A glutamate at the very end of the target chain puts a negative charge beside a strand surface of small, mostly nonpolar residues, with a phenylalanine and a proline-rich loop nearby. The target is the biotin carboxyl carrier protein of acetyl-CoA carboxylase from Hyphomicrobiales, possibly a single domain of it, and the binder is a nanobody. All structures and outcomes here are computational predictions, and none has been measured in an experiment.

Target sequence: PCLSRPGRRSRGDGPRSRPGPGAAPERGKTHPGAVPSPMVGTAYLRPSPEAKAFVEVGSRVEVGDKLLLIEAMKTFNEIVAPRAGTVAAIFVEDGQPVEYGEALIVIE

Starting nanobody: DVQLQESGGGLVQAGGSLRLSCAASGSVSRFLAMGWWRQAPGKEREFVARIYSSGYIKLADSVKGRFTISIDSAENTLALQMNRLKPEDTAVYYCFAFDGRDYWGQGTQVTVSS

Backbone model:
Amino acid sequence: PCLSRPGRRSRGDGPRSRPGPGAAPERGKTHPGAVPSPMVGTAYLRPSPEAKAFVEVGSRVEVGDKLLLIEAMKTFNEIVAPRAGTVAAIFVEDGQPVEYGEALIVIE
Amino acid sequence: DVQLQESGGGLVQAGGSLRLSCAASGSVSRFLAMGWWRQAPGKEREFVARIYSSGYIKLADSVKGRFTISIDSAENTLALQMNRLKPEDTAVYYCFAFDGRDYWGQGTQVTVSS
């Protein structure tokens, strides 16, 4: 049976049915406020276990404001806001492993 | 493999309302974000509305006050309530979901007549 469902705007893998509109938005443009991890490591949202988190959902941030830390090879790396805005989502928890490019926080 | 299926599109007169739904083949709770984009003939696809797993909602300026986005966990659907529709809202509306990868629905036509 060759009657698989046609893809419409998937990643361009395989054949698709009659094309609809122009290309889907480029990767990263669907939620352009996502702040990706620049490294593999362990995420921490606060400077110490007893401290308040650097940010919470709803926090207003400016460029350069500290968002979280990533520990890699026993070194803590600060992840800062690349743009001003409001923290719309936080996708990681304290102690959570993260990969390169993994979305950490969304600033809208 | 995630499948998104839109429904609820159609023809409506200006000032009217439509409710779009997007059913996902897996649980909607798996997604970090879901939303709606639209594309009018001859134009680039444009953002309409997005809801994050946190509950935070972003709406395009052009639809604020008229459109409402929500997730119905019981029905396992994403919805877009569209009120006070204008001819400028005429477009194909696409459901979008993100879990680290982008997923798109096939689109549903919304036509608003004068």

Numbering runs sequentially along each chain and follows no antibody scheme. Replacements are always in the nanobody, and the residues they contact belong to the target. Each variant is compared with the baseline, the best design so far, which begins as the starting nanobody.

## Tryptophan at 52

What does tryptophan in place of Tyr52 do? This CDR2 tyrosine lies against the target's Ala88, Ala89, Val106 and Glu108, and hydrogen-bonds to the glutamate.

By the model, the variant is less likely to bind, and its position on the target is uncertain. The larger ring lacks a hydroxyl and probably cannot reproduce both the fit and the bond.

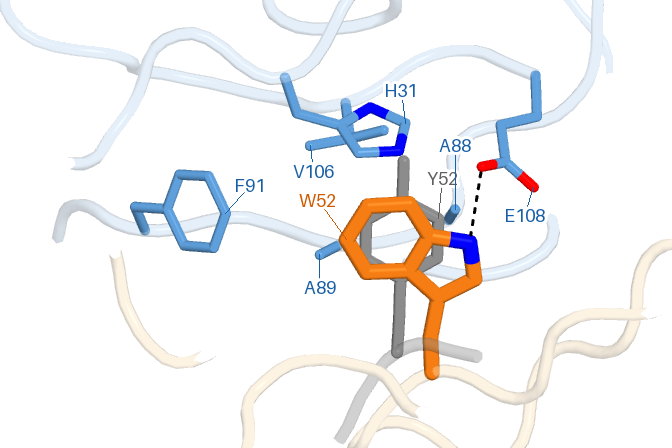
Tryptophan in place of Tyr52 near target Ala88, Val106 and Glu108, with the old side chain gray, the new one orange and the target blue. The close-ups each come from a single predicted structure, whose polar contacts are dashed; the text goes by what most predictions agree on, which may be fewer bonds.

## Positions 52 and 102

What about asparagine in place of Tyr52, with glutamate in place of Asp102? The tyrosine covers the strand surface, while Asp102 in CDR3 only brushes target Arg27 and Thr30.

The model finds binding less likely and settles on no reliable arrangement. Asparagine may be too short to stand in for the ring, though either replacement could be responsible.

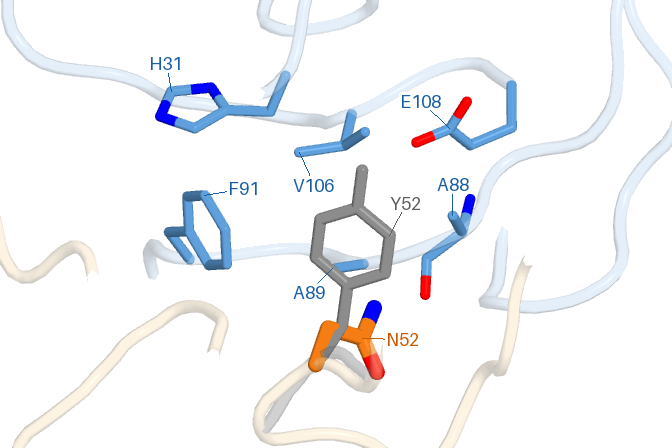
Asparagine in place of Tyr52, overlaid on the baseline pose near target Ala88, Val106 and Glu108.

## Positions 32 and 102

How does asparagine in place of Leu32 fare alongside glutamate in place of Asp102? Leu32, in CDR1, rests on target Phe91, and Asp102 sits at the interface's edge.

This variant is less likely to bind in the model, with no dependable placement. A short polar group may suit the phenyl ring poorly, but the glutamate's share is unknown.

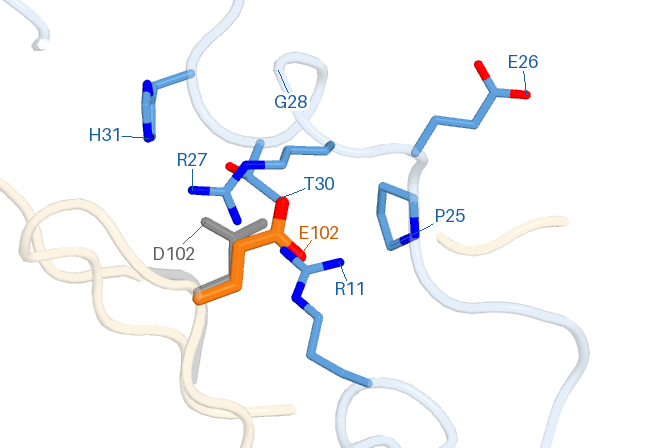
Glutamate in place of Asp102, overlaid on the baseline pose near target Arg27 and Thr30.

## Positions 52 and 53

What follows from aspartate in place of Tyr52 and valine in place of Ser53? The tyrosine bonds to target Glu108, and the serine grazes Phe91.

Predicted binding becomes less likely, and the docking is unresolved. Aspartate removes the ring and brings negative charge toward Glu108, a plausible cause that cannot be separated from the valine.

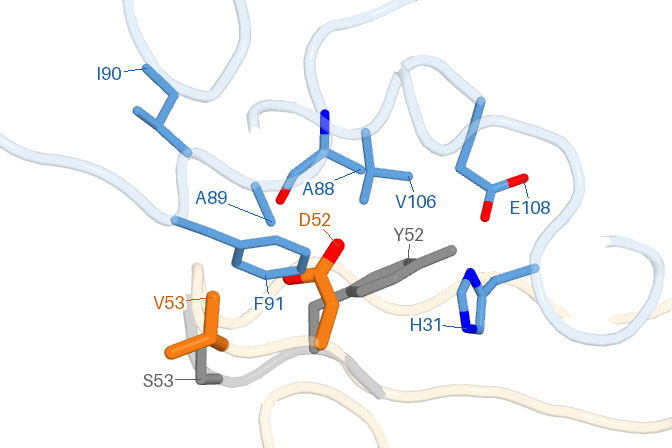
Aspartate and valine in place of Tyr52 and Ser53, overlaid on the baseline pose near target Phe91 and Glu108.

## Positions 52 and 56

What happens with lysine in place of Tyr52 and isoleucine in place of Tyr56? Both tyrosines touch target Ala88 and Glu108, and Tyr56 also reaches Thr86.

The modeled nanobody is less likely to bind and has no clear seat. Any attraction between lysine and Glu108 apparently fails to make up for losing two rings.

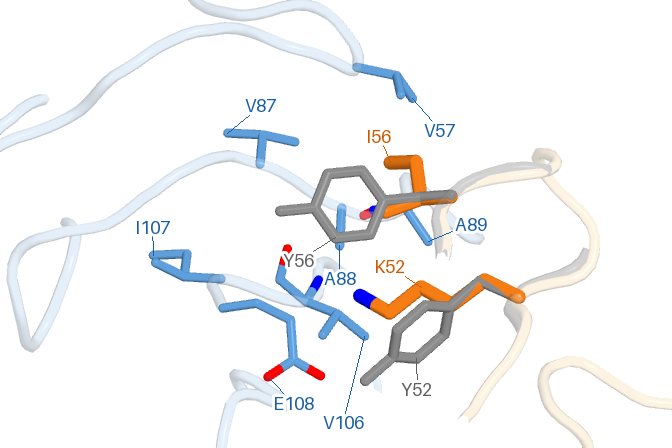
Lysine and isoleucine in place of Tyr52 and Tyr56, overlaid on the baseline pose near target Ala88 and Glu108.

## Positions 54 and 101

What comes of leucine in place of Ser54 and serine in place of Arg101? Ser54 touches target Val57 and Ala89 and hydrogen-bonds to the backbone of Ala88. Arg101 has no lasting partner.

Binding is less likely, by the model, and no trustworthy complex emerges. Leucine's side chain cannot hydrogen-bond, making it the more obvious suspect.

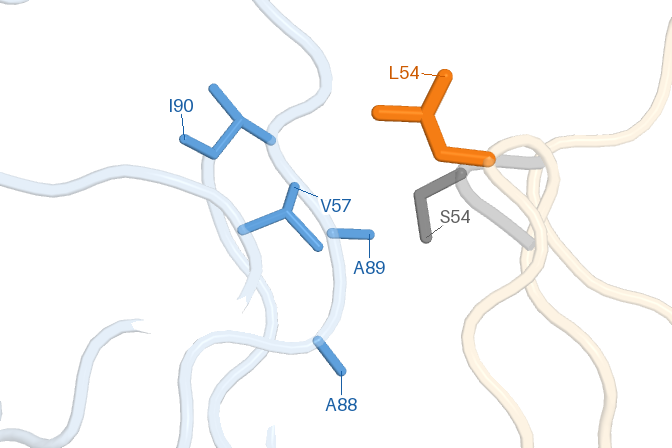
Leucine in place of Ser54, overlaid on the baseline pose near target Val57 and Ala88.

## Positions 56 and 96

How do leucine in place of Tyr56 and tyrosine in place of Phe96 work together? Tyr56 spans target Thr86, Ala88 and Glu108, while Phe96 in CDR3 meets Thr30.

The model rates the pair less likely to bind and leaves its orientation in doubt. Leucine may cover the strand less well, or the added hydroxyl may fit badly.

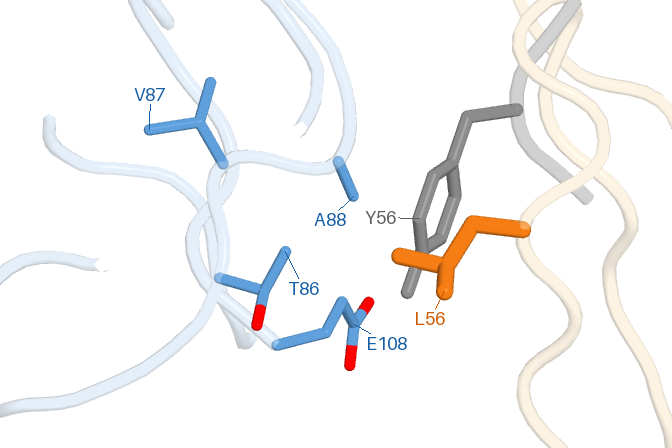
Leucine in place of Tyr56 near target Thr86, Ala88 and Glu108.

## Arginine at 32

What does arginine in place of Leu32 do? The leucine's partner is target Phe91.

This variant is far more likely to bind, by the model, and becomes the baseline. Arginine keeps the Phe91 contact, and the nanobody shifts on the target. Its long chain and flat charged tip can suit an aromatic ring, but the contacts alone do not explain so large a gain.

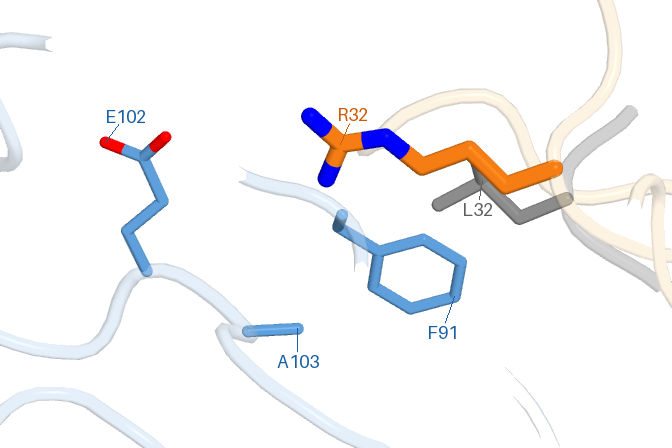
Arginine in place of Leu32 near target Phe91, Glu102 and Ala103.

## Positions 53 and 100

What about aspartate in place of Ser53 and serine in place of Gly100? Neither old residue touches the target consistently in this baseline.

The model judges binding more likely, so both replacements are carried forward. Asp53 lightly touches target Ala89 and Phe91, and Ser100 brushes Arg27. The nanobody's Arg32 gains a hydrogen bond to the Phe91 backbone, while its Arg50 loses contact with His31. The benefit may be indirect, through loop positioning, and cannot be assigned to either replacement.

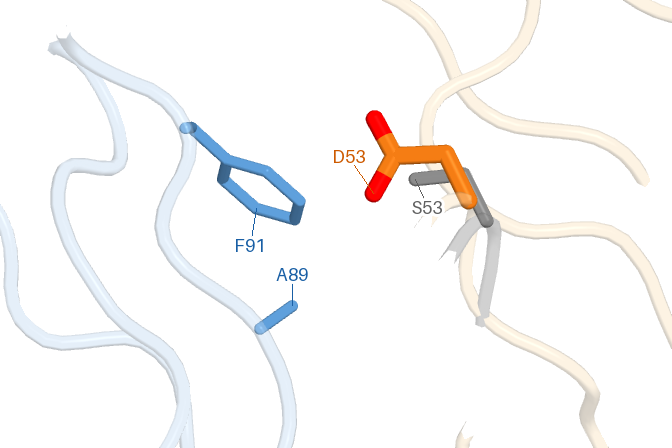
Aspartate in place of Ser53 near target Ala89 and Phe91.

## Positions 54 and 56

What results from asparagine in place of Ser54 and glutamate in place of Tyr56? The serine touches target Val57 and bonds to the Ala88 backbone, and the tyrosine lies over Thr86, Ala88 and Glu108.

The variant is much less likely to bind in the model, which cannot place it with confidence. Glutamate may repel Glu108, and asparagine may be too large for the serine's niche.

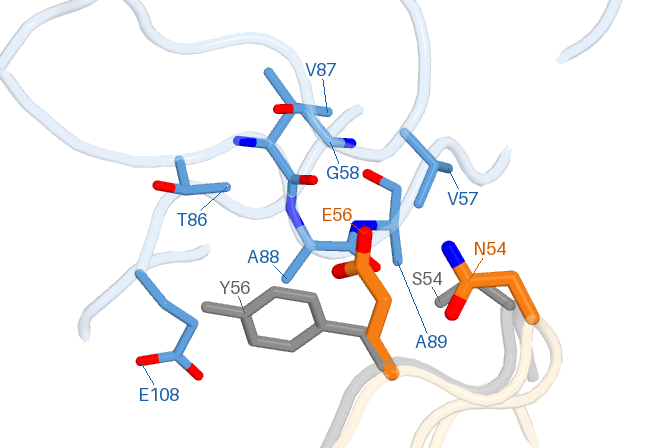
Asparagine and glutamate in place of Ser54 and Tyr56, overlaid on the baseline pose near target Val57, Ala88 and Glu108.

## Positions 50 and 54

How does the nanobody take serine in place of Arg50 and alanine in place of Ser54? Arg50, in CDR2, forms a salt bridge with target Glu108 and a hydrogen bond to the Thr30 backbone. Ser54 bonds to the Ala88 backbone.

By the model, binding is far less likely. Ser50 has no stable contact, Ala54 only grazes Val57, and the nanobody shifts. Its Tyr52 loses Ala88 and the bond to Glu108. New contacts with target Ile90, Phe91 and Pro32 apparently cannot offset the lost polar anchors.

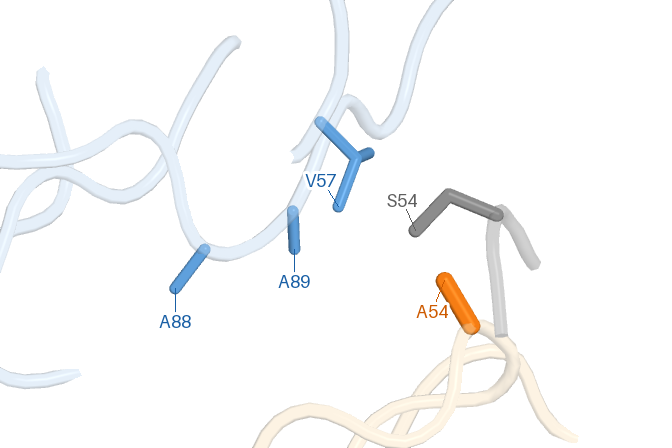
Alanine in place of Ser54 near target Val57, Ala88 and Ala89.

## Lysine at 50

What does lysine in place of Arg50 do? The arginine links target Glu108 with the Thr30 backbone.

Despite the conserved charge, the model makes this variant far less likely to bind and gives it no firm position. Holding both partners probably takes arginine's reach and its several hydrogen-bond donors.

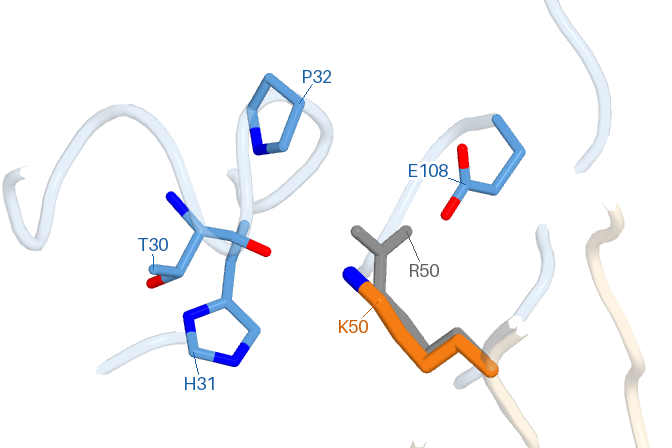
Lysine in place of Arg50, overlaid on the baseline pose near target Thr30 and Glu108.

## Positions 52 and 96

What about leucine in place of Tyr52 and tyrosine in place of Phe96? Tyr52 covers the strands and bonds to target Glu108, and Phe96 now touches both Thr30 and His31.

Modeled binding is much less likely, with the docking undetermined. Leucine cannot supply the bond to Glu108, although the new tyrosine may also contribute.

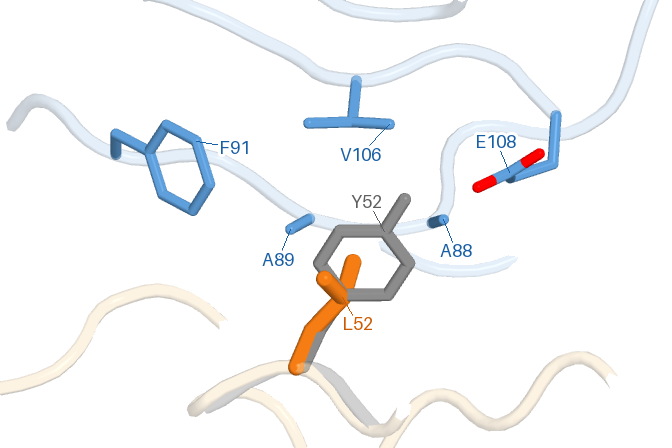
Leucine in place of Tyr52, overlaid on the baseline pose near target Ala88, Val106 and Glu108.

## Leucine at 32

What happens with leucine back in place of Arg32? The arginine leans on target Phe91 and bonds to its backbone.

The variant is about as likely to bind, by the model, and the baseline keeps arginine. Leucine retains the Phe91 contact without the bond, while other nanobody contacts are gained and lost. Arginine's earlier advantage seems to depend on context, since Asp53 and Ser100 are now present.

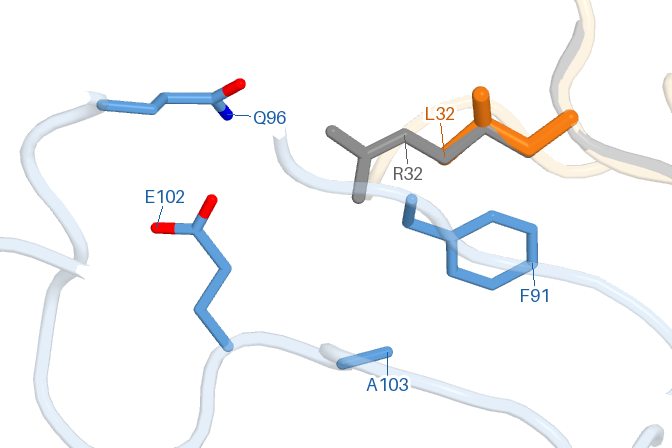
Leucine in place of Arg32 near target Phe91 and Ala103.

## Valine at 52

How does valine in place of Tyr52 fare? The tyrosine extends across target Ala88, Ala89 and Val106 to Glu108.

The model considers binding far less likely and finds no convincing arrangement. Valine is short and has no hydroxyl. Like the other replacements here, it presumably cannot both cover the strands and bond to the glutamate as tyrosine does.

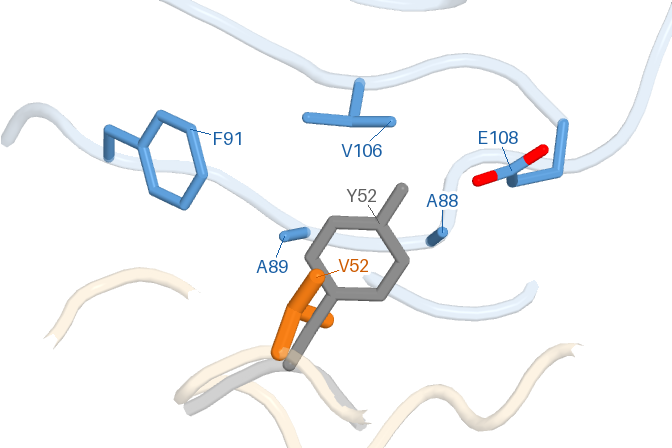
Valine in place of Tyr52, overlaid on the baseline pose near target Ala88, Val106 and Glu108.

## Positions 56 and 96 again

What follows from glycine in place of Tyr56 and leucine in place of Phe96? The tyrosine contacts target Thr86, Ala88 and Glu108, and the phenylalanine contacts Thr30 and His31.

This variant is far less likely to bind in the model, and its placement is unreliable. Removing a ring from both the strand and loop patches probably costs too much contact area.

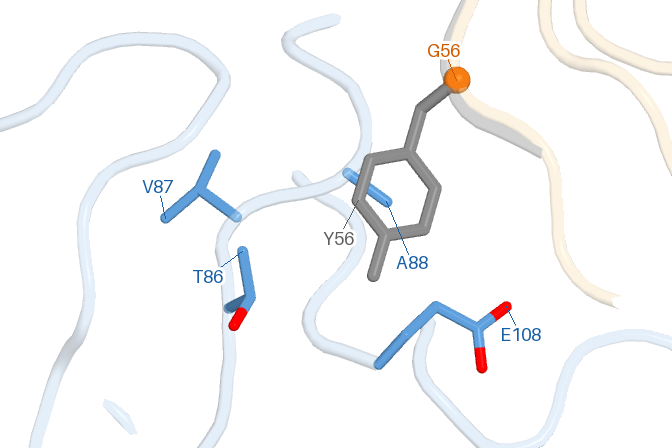
Glycine in place of Tyr56, overlaid on the baseline pose near target Thr86, Ala88 and Glu108.

## Positions 33 and 98

What do valine in place of Ala33 and tryptophan in place of Phe98 do? Ala33 in CDR1 has no regular partner, and Phe98 in CDR3 touches target His31.

Binding becomes more likely, by the model, and both replacements join the baseline. Val33 meets His31, and Trp98 spans His31, Phe91 and Ala103. The nanobody's Arg50 and Tyr52 also gain contact with His31, though Phe96 loses it and Asp102 loses a hydrogen bond to Thr30. The larger side chains probably fill space around the histidine, but their separate contributions are unknown.

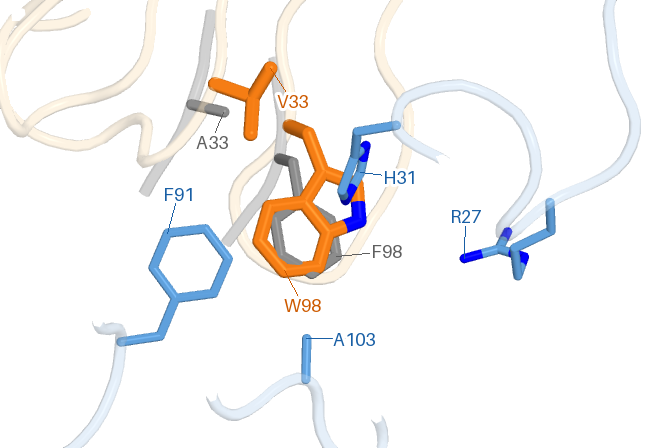
Valine and tryptophan in place of Ala33 and Phe98 near target His31, Phe91 and Ala103.

## What the target asks of a binder

The best design carries Arg32, Val33, Asp53, Trp98 and Ser100. By the model, it is far more likely to bind than the starting nanobody, and its interface is confidently predicted.

Final nanobody: DVQLQESGGGLVQAGGSLRLSCAASGSVSRFRVMGWWRQAPGKEREFVARIYDSGYIKLADSVKGRFTISIDSAENTLALQMNRLKPEDTAVYYCFAWDSRDYWGQGTQVTVSS

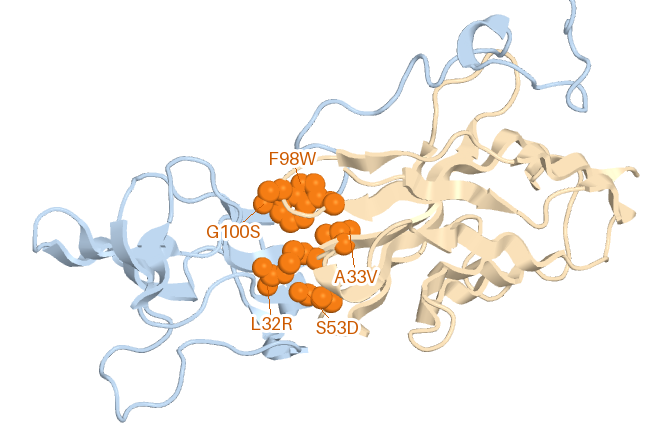
The final complex, with the target pale blue, the nanobody pale orange and side chains that differ from the start as orange spheres.

The predictions favor keeping the nanobody's Arg50 and Tyr52 around target Glu108. Arginine bridges to the Thr30 backbone, and tyrosine combines a hydrogen bond with cover for Ala88, Ala89 and Val106. Beside them, a small hydrogen-bonding serine at 54 and aromatic rings at 56 and 96 appear preferred, though these were changed only in pairs. Framework Trp37 and Trp104 lie against the target's Pro25 and Thr30 and were never varied.

Around target His31 and Phe91, the predictions favor added nonpolar bulk, supplied by Val33 and Trp98 together. Position 32 suits a side chain that can rest on Phe91, with arginine and leucine comparable once Asp53 and Ser100 are present. The predictions weigh against replacing Tyr52, substituting even lysine for Arg50 and, more tentatively, placing acidic side chains near Glu108.